# A nanobody interface on a Phaeodactylibacter nucleotidyltransferase domain

An isoleucine set among acidic residues marked the site studied here, on a nucleotidyltransferase domain-containing protein from Phaeodactylibacter. It lay in a loop leading into a β-strand, with helices nearby. All structures and all shifts in binding were computed, and none was checked by experiment.

Target sequence: MERVEFNGIPERVKAKVAEVDAEARVILFGSRARGDHKSDSDWDFLIITRQKVSPSIYNKIGALLYDIELDAEQIISYIIENEDTWHKYQESELYKYVKEEGIEVFVSKAA

Starting nanobody: EVQLVESGGGVVQPGGSLRLSCVASRIPYGIYSMAWYRQTPGNQRDWLATISSRGLTRYADSVKGRFTVSRDNAKNTVYLQMNSLRPEDTALYYCRDNLFRYWGQGTLVTVSS

Backbone model:
Amino acid sequence: MERVEFNGIPERVKAKVAEVDAEARVILFGSRARGDHKSDSDWDFLIITRQKVSPSIYNKIGALLYDIELDAEQIISYIIENEDTWHKYQESELYKYVKEEGIEVFVSKAA
Amino acid sequence: EVQLVESGGGVVQPGGSLRLSCVASRIPYGIYSMAWYRQTPGNQRDWLATISSRGLTRYADSVKGRFTVSRDNAKNTVYLQMNSLRPEDTALYYCRDNLFRYWGQGTLVTVSS
Repeated sequence: MERVEFNGIPERVKAKVAEVDAEARVILFGSRARGDHKSDSDWDFLIITRQKVSPSIYNKIGALLYDIELDAEQIISYIIENEDTWHKYQESELYKYVKEEGIEVFVSKAA
Repeated sequence: EVQLVESGGGVVQPGGSLRLSCVASRIPYGIYSMAWYRQTPGNQRDWLATISSRGLTRYADSVKGRFTVSRDNAKNTVYLQMNSLRPEDTALYYCRDNLFRYWGQGTLVTVSS
């Protein structure tokens, strides 16, 4: 998984996710990661958390990312998993897309 | 795995309205971005509208002001309200799950002049 310091939407997503789980990994994938996106393309993220994946964490993260959507007028799509539950998708096309094109979002001084 | 079923298509006169529905099942968690597309024979699918998990919407210029996308998260349903329909809106209409990239089978809309 390539790690790249981001400026813009991915950095904002990472920062907001970190408010809920400072150790969470945020992986950008899809056309924005490949670089073949259009201006109206979604921003696709996989969020790996150590917290219990539940409606509560989806509500917390969802509300924070929606603020970014409204401010930037950009659509953000995401799935939240634990490392163990993410491996359950290993036979899926989604898992393949993330493995082939995923870029881990890194923000300087996020720690 | 996610399954998407479109409905609500039919035959309507120019200037008329239709409301399409897309029911999603087997969604693993939460609610995520859904989109509407349409396709005429021999052409690629054209994007029409997207709605984010919490309701942010975007529209193609060709339908802005005439079409409205909405969602009912309790029913896992996304809607496309189509007003002021024109003959060029005749197409097979699809919903799409933007994260897992699954497509429905489509619902036909015919606008007869």

Residues were numbered sequentially along each chain, not by an antibody scheme. Every substitution was in the nanobody, and each variant was built on and compared with the baseline, the best design up to that point.

## The CDR2 turn and the outer contacts

Gly55→Ser/Leu56→Pro altered CDR2, where the glycine grazed the target's Tyr66 and the leucine rested on its Glu69 and Ile75. Predicted affinity was much lower. No reliable complex emerged, but both substitutions restrict the backbone and may have distorted the turn.

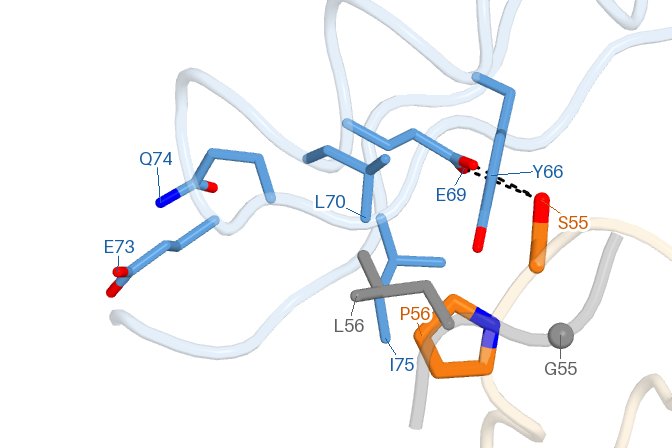
Gly55→Ser/Leu56→Pro near target Tyr66, Glu69 and Ile75, with old side chains in gray, new ones in orange and target residues in blue. These views use one predicted model apiece and draw its polar contacts as dashes; some don't hold up in repeat predictions, and the text doesn't count them.

Tyr29→Leu/Arg101→Trp changed two separate contacts. In CDR1, Tyr29 lay against target Val53, Ser54, Pro55 and Tyr58; in CDR3, Arg101 touched target Tyr97 and paired with Glu101, despite the like charge of Arg34 nearby. The variant ranked far worse, and its placement was uncertain. Losing both an aromatic surface and a salt bridge was a plausible cause.

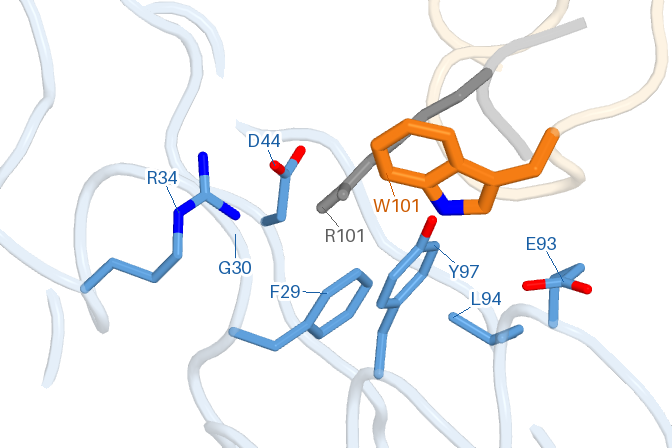
Arg101→Trp beside target Arg34, Leu94 and Tyr97.

In Thr50→His/Gly55→Val, the CDR2 threonine had leaned on target Ile75, while the glycine had only skimmed Tyr66. This pair underperformed in silico and gave no dependable pose. Histidine may have crowded the isoleucine, or β-branched valine may have strained the turn.

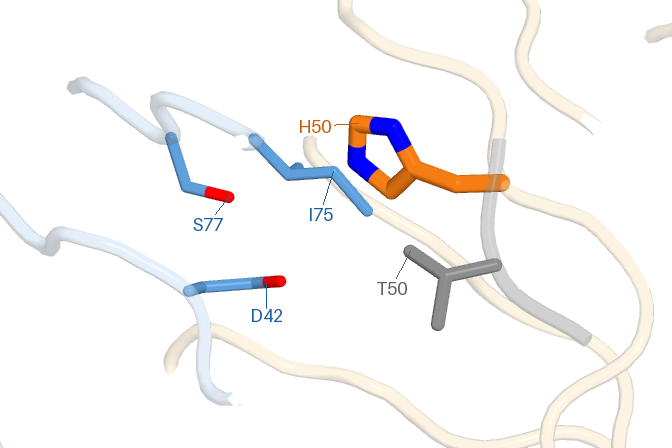
Thr50→His among target Asp42, Ile75 and Ser77.

Leu56→Arg/Arg101→Lys put a charge in place of the leucine on target Glu69 and Ile75, and shortened the residue bridging to target Glu101. It ranked worse, with no trustworthy binding mode. Acidic neighbours might have suited arginine at 56, but any benefit was perhaps outweighed by lost nonpolar contact or by lysine's shorter reach.

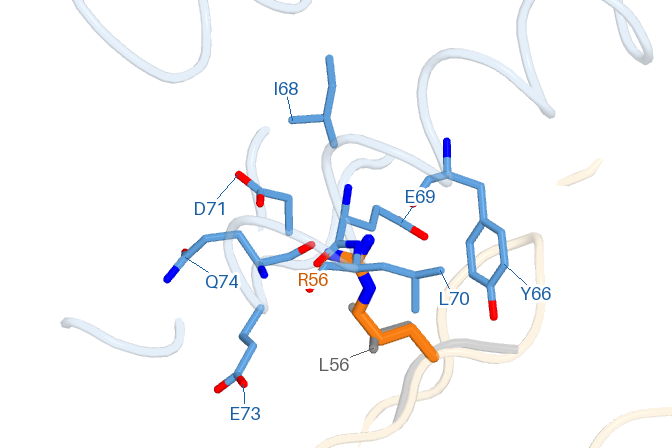
Leu56→Arg near target Tyr66, Glu69 and Glu73, with the variant laid onto the baseline's pose.

## CDR1 and the target strand

Gly30→Pro/Tyr32→Asn replaced two CDR1 residues that made only glancing contact, with target Tyr58 and Tyr78 respectively. Predicted affinity was much higher, and the variant became the baseline. Pro30 now sat against target Tyr58, while Asn32 touched Ser77 and hydrogen-bonded to the backbone of Tyr78. The nanobody's Tyr29 moved from target residues 53–55 to Ile79. Proline probably stiffened the loop while asparagine fastened it to the strand, although their contributions were not separated.

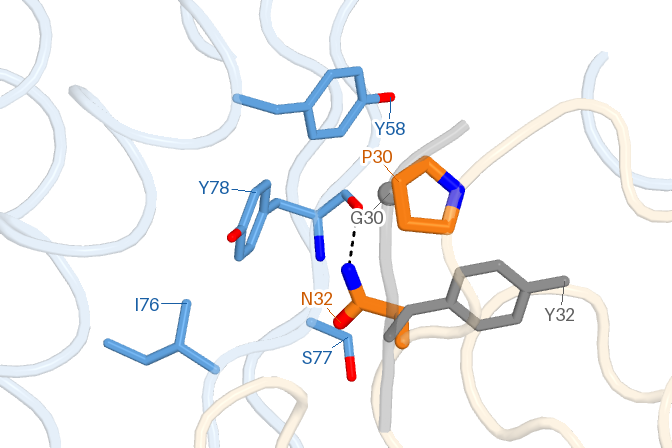
Gly30→Pro/Tyr32→Asn against target Tyr58, Ser77 and Tyr78.

Tyr29→Ser/Gly55→Ser removed the ring now lying on target Ile79 and Tyr89, along with the glycine beside Tyr66. The result underperformed in silico. Ser29 kept only Ile79, Ser55 found no stable partner, and Leu56 lost a contact with target Glu73. Serine seemed too short at 29 and added nothing evident at 55.

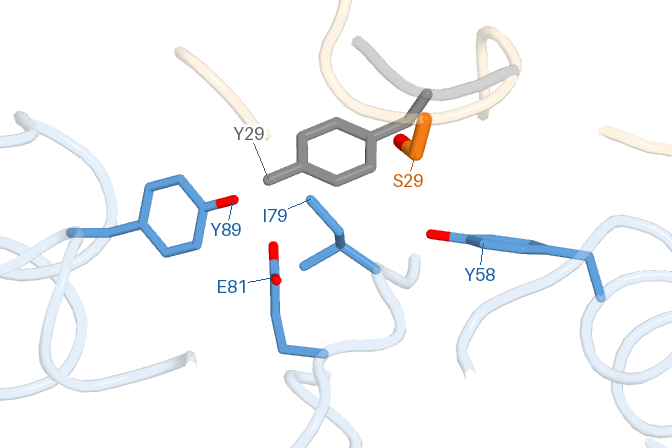
Tyr29→Ser near target Tyr58, Ile79, Glu81 and Tyr89.

## CDR2 between helix and loop

Arg54→Gly/Leu56→Phe changed two CDR2 side chains. The arginine lay along helical target residues Gly62, Ala63 and Tyr66, hydrogen-bonding to the backbone of Asn59 and Gly62; the leucine covered Glu69, Glu73 and Ile75. Predicted affinity was lower. Phe56 spread further, onto target Tyr66, Leu70 and Gln74, but Gly54 scarcely reached Tyr66, and the nanobody's Arg58 lost a bond to the Glu73 backbone. The wider packing apparently could not replace the hold on the helix.

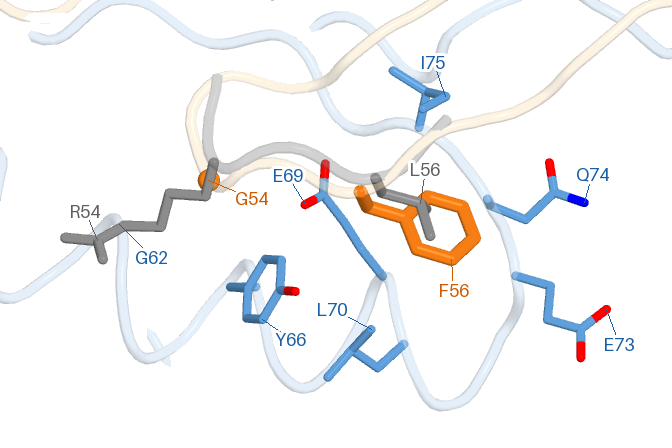
Arg54→Gly/Leu56→Phe beside target Gly62, Tyr66, Glu69 and Ile75.

Thr50→Tyr/Ser52→Val enlarged two small CDR2 residues that both touched target Ile75, the serine also hydrogen-bonding to Glu69. The variant ranked far worse and could not be placed with confidence. There was probably too little room around the isoleucine for the added bulk.

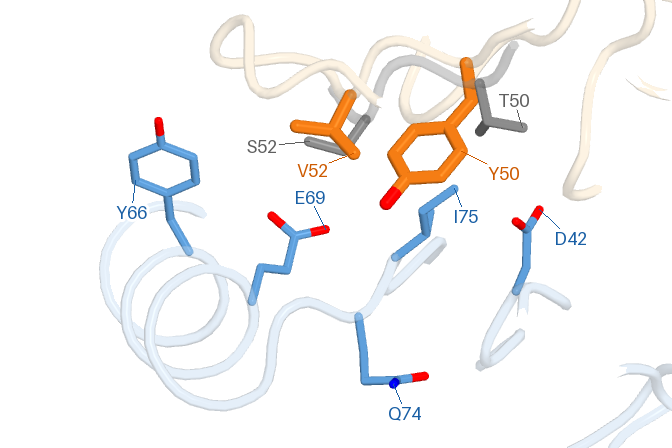
Thr50→Tyr/Ser52→Val around target Asp42, Glu69 and Ile75.

## CDR1 and CDR3 around target Ile79

Tyr29→Leu/Phe100→Pro removed two rings, one on target Ile79 and Tyr89, the other reaching from CDR3 to Leu94. It underperformed heavily in silico. Leu29 shifted to target Val53 and Tyr58, and Pro100 made no lasting contact. The nanobody's Ser33 switched from target Asp42 to Ser77, while its Arg58 left Glu73 to bond with Asp40 and Asp42. These polar gains apparently did not make up for the lost hydrophobic packing.

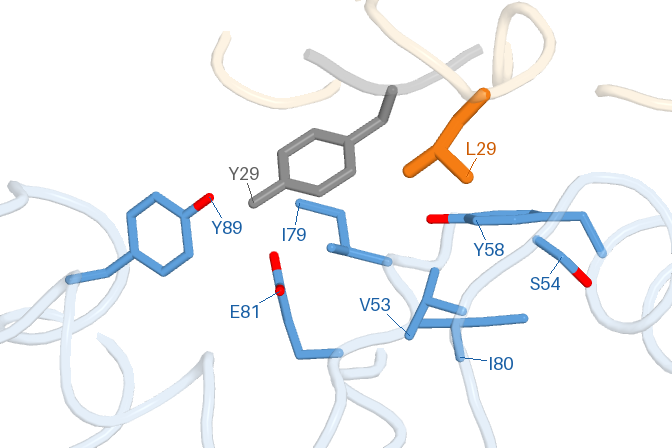
Tyr29→Leu among target Val53, Tyr58, Ile79 and Tyr89.

Tyr29→Arg/Leu99→Ile replaced the same tyrosine together with a CDR3 leucine that touched target Phe29, Asp44 and the Ser77–Ile79 strand. This variant ranked better and was carried forward. Arg29 lay along target Val53, Tyr58 and Ile79, hydrogen-bonded to the Ile80 backbone and formed a salt bridge with Glu81. Ile99 kept only the strand contacts, and Asn32 and Ser33 gained packing on that strand. Arginine's nonpolar stem and charged tip offered a likely explanation, though isoleucine may have contributed.

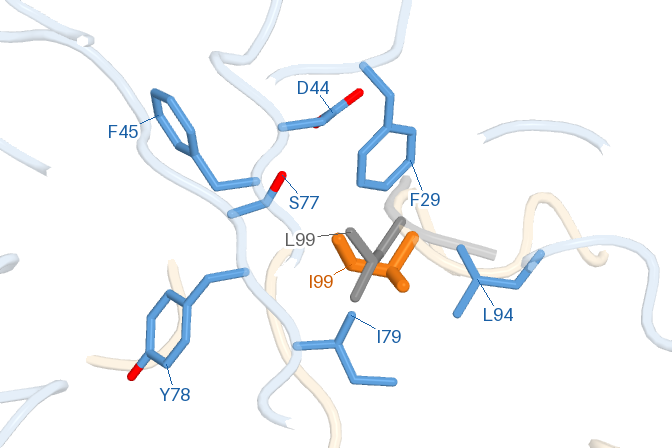
Leu99→Ile near target Phe29, Ser77, Tyr78 and Ile79.

## CDR2 beside target Tyr66 and Glu69

Ser52→Tyr/Ser53→Asp replaced adjacent CDR2 serines, the first touching target Ile75 and bonded to Glu69, the second bonded to Tyr78. Predicted affinity was far lower, and no credible pose remained. Tyrosine may not have fitted, and aspartate brought negative charge towards an already acidic surface.

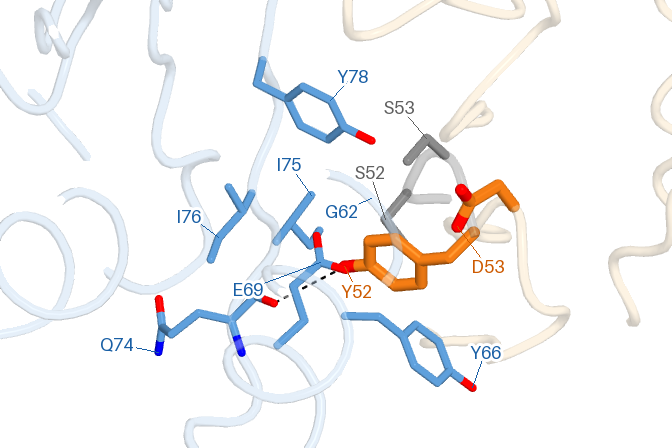
Ser52→Tyr/Ser53→Asp near target Glu69, Ile75 and Tyr78.

Ser52→Val/Leu56→Phe enlarged two residues that shared target Glu69 and Ile75. The pair ranked much worse, leaving the binding mode unresolved. Because Phe56 had been accommodated in an earlier model, suspicion fell more on crowding by valine.

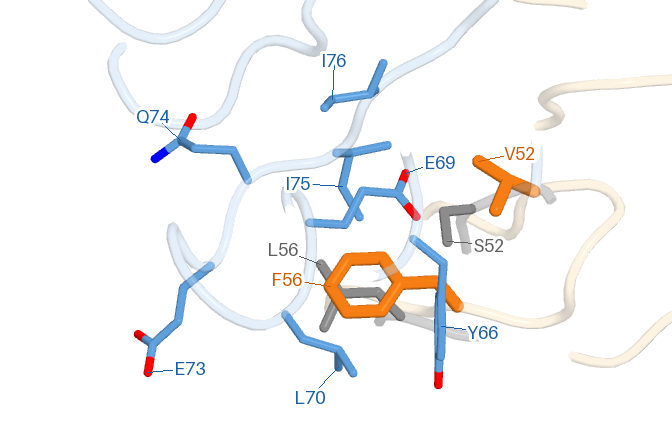
Ser52→Val/Leu56→Phe against target Tyr66, Glu69 and Ile75.

Arg54→Ile/Ile99→Leu removed the arginine bonded to target Asn59 and Gly62, and restored leucine over the Ser77–Ile79 strand. In silico it underperformed by a wide margin and yielded no reliable complex. Leu99 had been present in earlier baselines, so the likelier cause was isoleucine's inability to reproduce the hydrogen bonds to the helix.

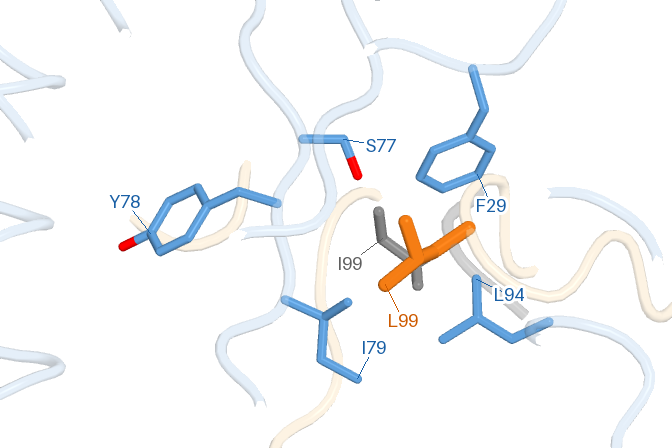
Ile99→Leu beside target Ser77, Tyr78, Ile79 and Leu94.

## CDR1 and CDR2 along the loop and strand

Ser33→Asn/Ser52→Gly changed the CDR1 serine that bonded to target Asp42 and touched Ser77, and the CDR2 serine on Glu69 and Ile75. Predicted affinity was much lower. Asn33 kept both partners and added Ile75, whereas Gly52 lost the Glu69 bond and only brushed Ile75. Further away, Arg29 let go of target Val53 and Ile80, and Leu56 of Glu73, suggesting that the nanobody had shifted slightly.

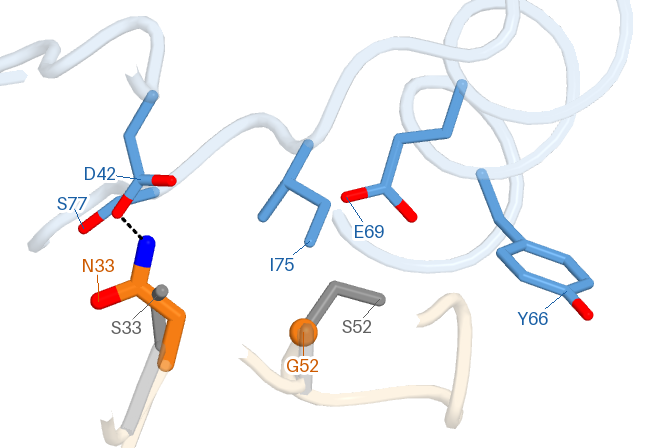
Ser33→Asn/Ser52→Gly among target Asp42, Glu69, Ile75 and Ser77.

Arg29→Tyr/Asn32→Tyr restored the original CDR1 tyrosines in place of residues bonded to target Ile80, Glu81 and Tyr78. It ranked far worse. Tyr29 moved to target Val53, Ser54 and Tyr58, bonding to the Val53 backbone, and Tyr32 merely rested on Ile79. Although Ser33 gained a bond to target Ser77, losing the salt bridge and both backbone bonds to the strand probably mattered more.

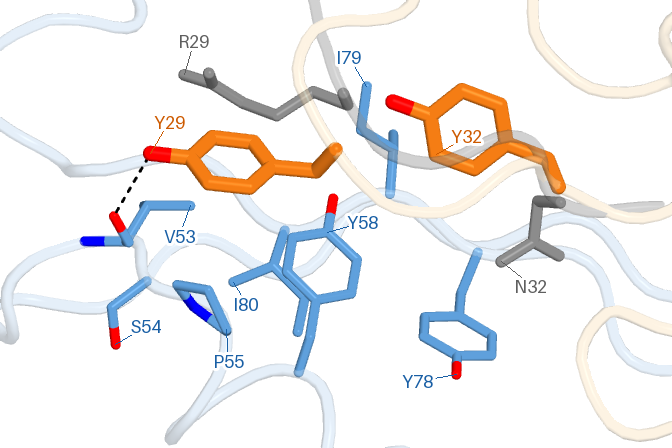
Arg29→Tyr/Asn32→Tyr near target Val53, Tyr58, Tyr78 and Ile79.

Thr50→Gly/Leu56→Gly stripped away two side chains covering target Ile75, of which the leucine also met Glu69 and Glu73. The variant markedly underperformed in silico, with no convincing pose. Leaving the isoleucine uncovered and loosening CDR2 could both have been responsible.

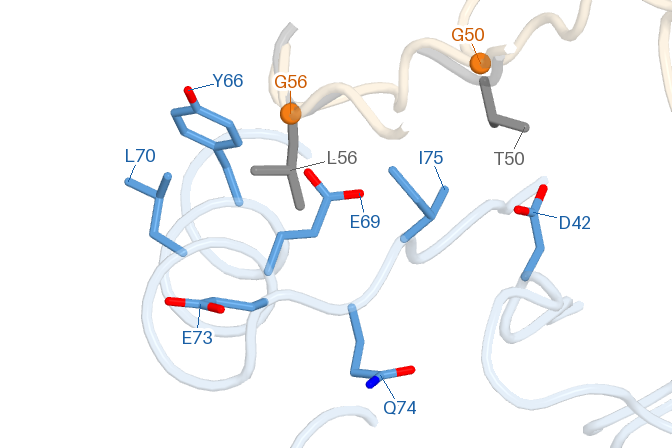
Thr50→Gly/Leu56→Gly around target Glu69, Glu73 and Ile75, with the variant laid onto the baseline's pose.

Pro30→Asn/Ser33→Ile exchanged the proline on target Tyr58 and the serine beside Asp42 and Ser77. Predicted affinity dropped sharply, and the complex could not be modelled reliably. CDR1 may have lost rigidity, while isoleucine offered no hydroxyl to its polar neighbours.

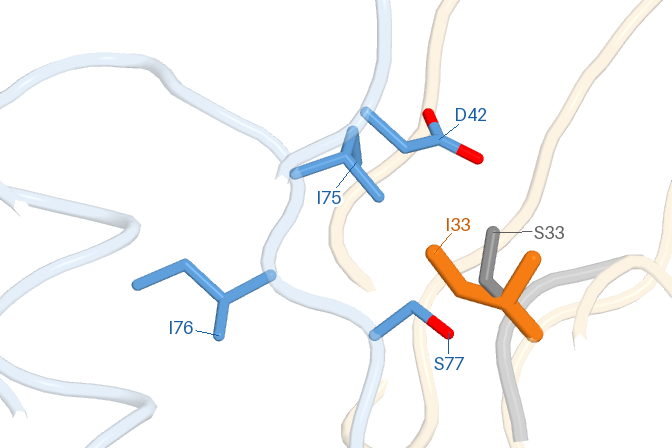
Ser33→Ile near target Asp42, Ile75 and Ser77.

Ser53→Trp/Arg58→Phe placed aromatic rings in CDR2, where serine had bonded to target Tyr78 and arginine had touched Ile75. The combination ranked much worse. Trp53 hardly met Tyr78, though Phe58 spread across target Glu73, Gln74 and Ile75. Leu56 lost Glu73, and Ser33 traded packing on Ser77 for a hydrogen bond. The extra bulk seemed a poor exchange for the Tyr78 bond and a positive charge near acidic loops.

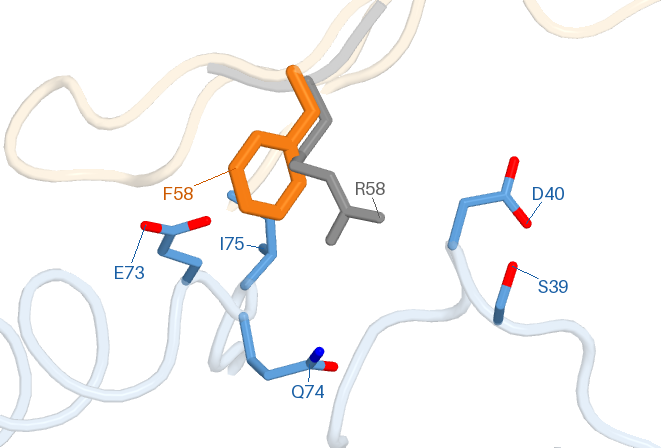
Arg58→Phe beside target Asp40, Glu73, Gln74 and Ile75.

Ser33→Thr/Ser52→Gly again replaced the serines bonded to target Asp42 and Glu69. It outperformed the baseline in silico and was retained. Thr33 gave up Asp42 but packed against Ile75 and hydrogen-bonded to Ser77, while Gly52 only grazed Ile75. The variant differed from Ser33→Asn/Ser52→Gly at position 33 alone, so threonine clearly ranked above asparagine there, presumably because its methyl and hydroxyl groups each found a partner. The Glu69 bond was dispensable in this setting, but whether glycine itself helped remained unknown.

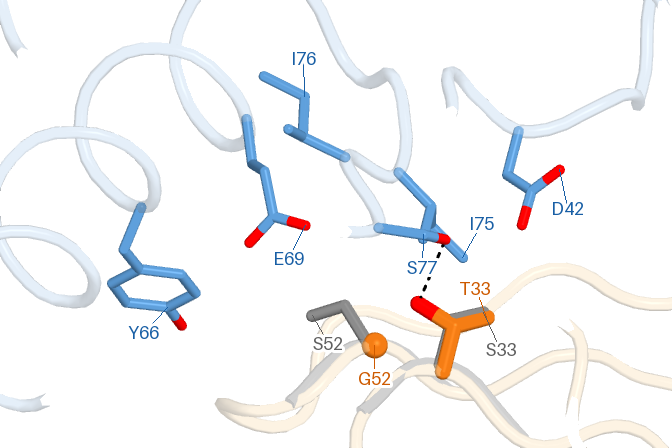
Ser33→Thr/Ser52→Gly among target Asp42, Glu69, Ile75 and Ser77.

## The interface as a whole

The best design carried Tyr29→Arg/Gly30→Pro/Tyr32→Asn/Ser33→Thr/Ser52→Gly/Leu99→Ile. It ranked far better than the starting nanobody, and its interface was predicted with confidence.

Final nanobody: EVQLVESGGGVVQPGGSLRLSCVASRIPRPINTMAWYRQTPGNQRDWLATIGSRGLTRYADSVKGRFTVSRDNAKNTVYLQMNSLRPEDTALYYCRDNIFRYWGQGTLVTVSS

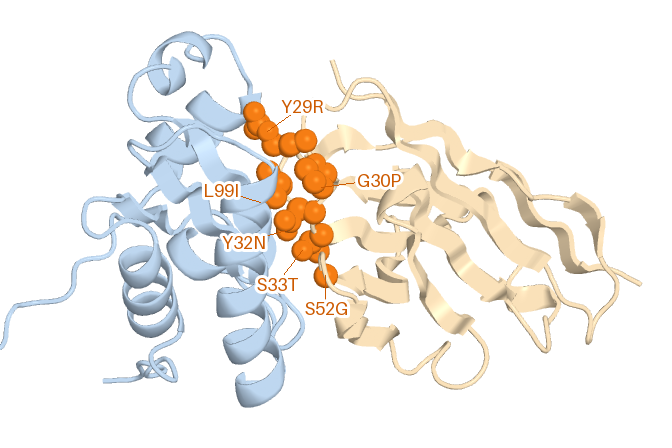
The whole final complex, with the target in pale blue, the nanobody in pale orange and side chains that differ from the start as orange spheres.

Because substitutions came in pairs, most preferences at single positions remained inferences. Along the target's Ser77–Glu81 strand, the predictions favored a CDR1 that combined packing with well-placed polar groups: arginine at 29 to reach Glu81, asparagine at 32 for the Tyr78 backbone, with proline at 30, and threonine at 33 between Ile75 and Ser77.

Around target Ile75, they favored close cover of modest size, with threonine at 50, glycine or serine at 52, leucine at 56 and arginine at 58. Arg54 held the neighbouring helix through backbone hydrogen bonds, and every baseline kept Ser53 and Gly55. In CDR3, the favored designs placed hydrophobic Ile99 and Phe100 over target Ile79 and Leu94, with Asn98 bonded to Asp42 and Arg101 paired with target Glu101.

The predictions disfavored variants that added bulk at 50, 52 or 53, put a side chain at 55, placed asparagine or isoleucine at 33, or gave up Leu56, Phe100 or the arginines at 54, 58 and 101. Larger side chains that touched more of the target did not ensure higher predicted affinity; the favored ones matched the space and hydrogen-bonding groups available.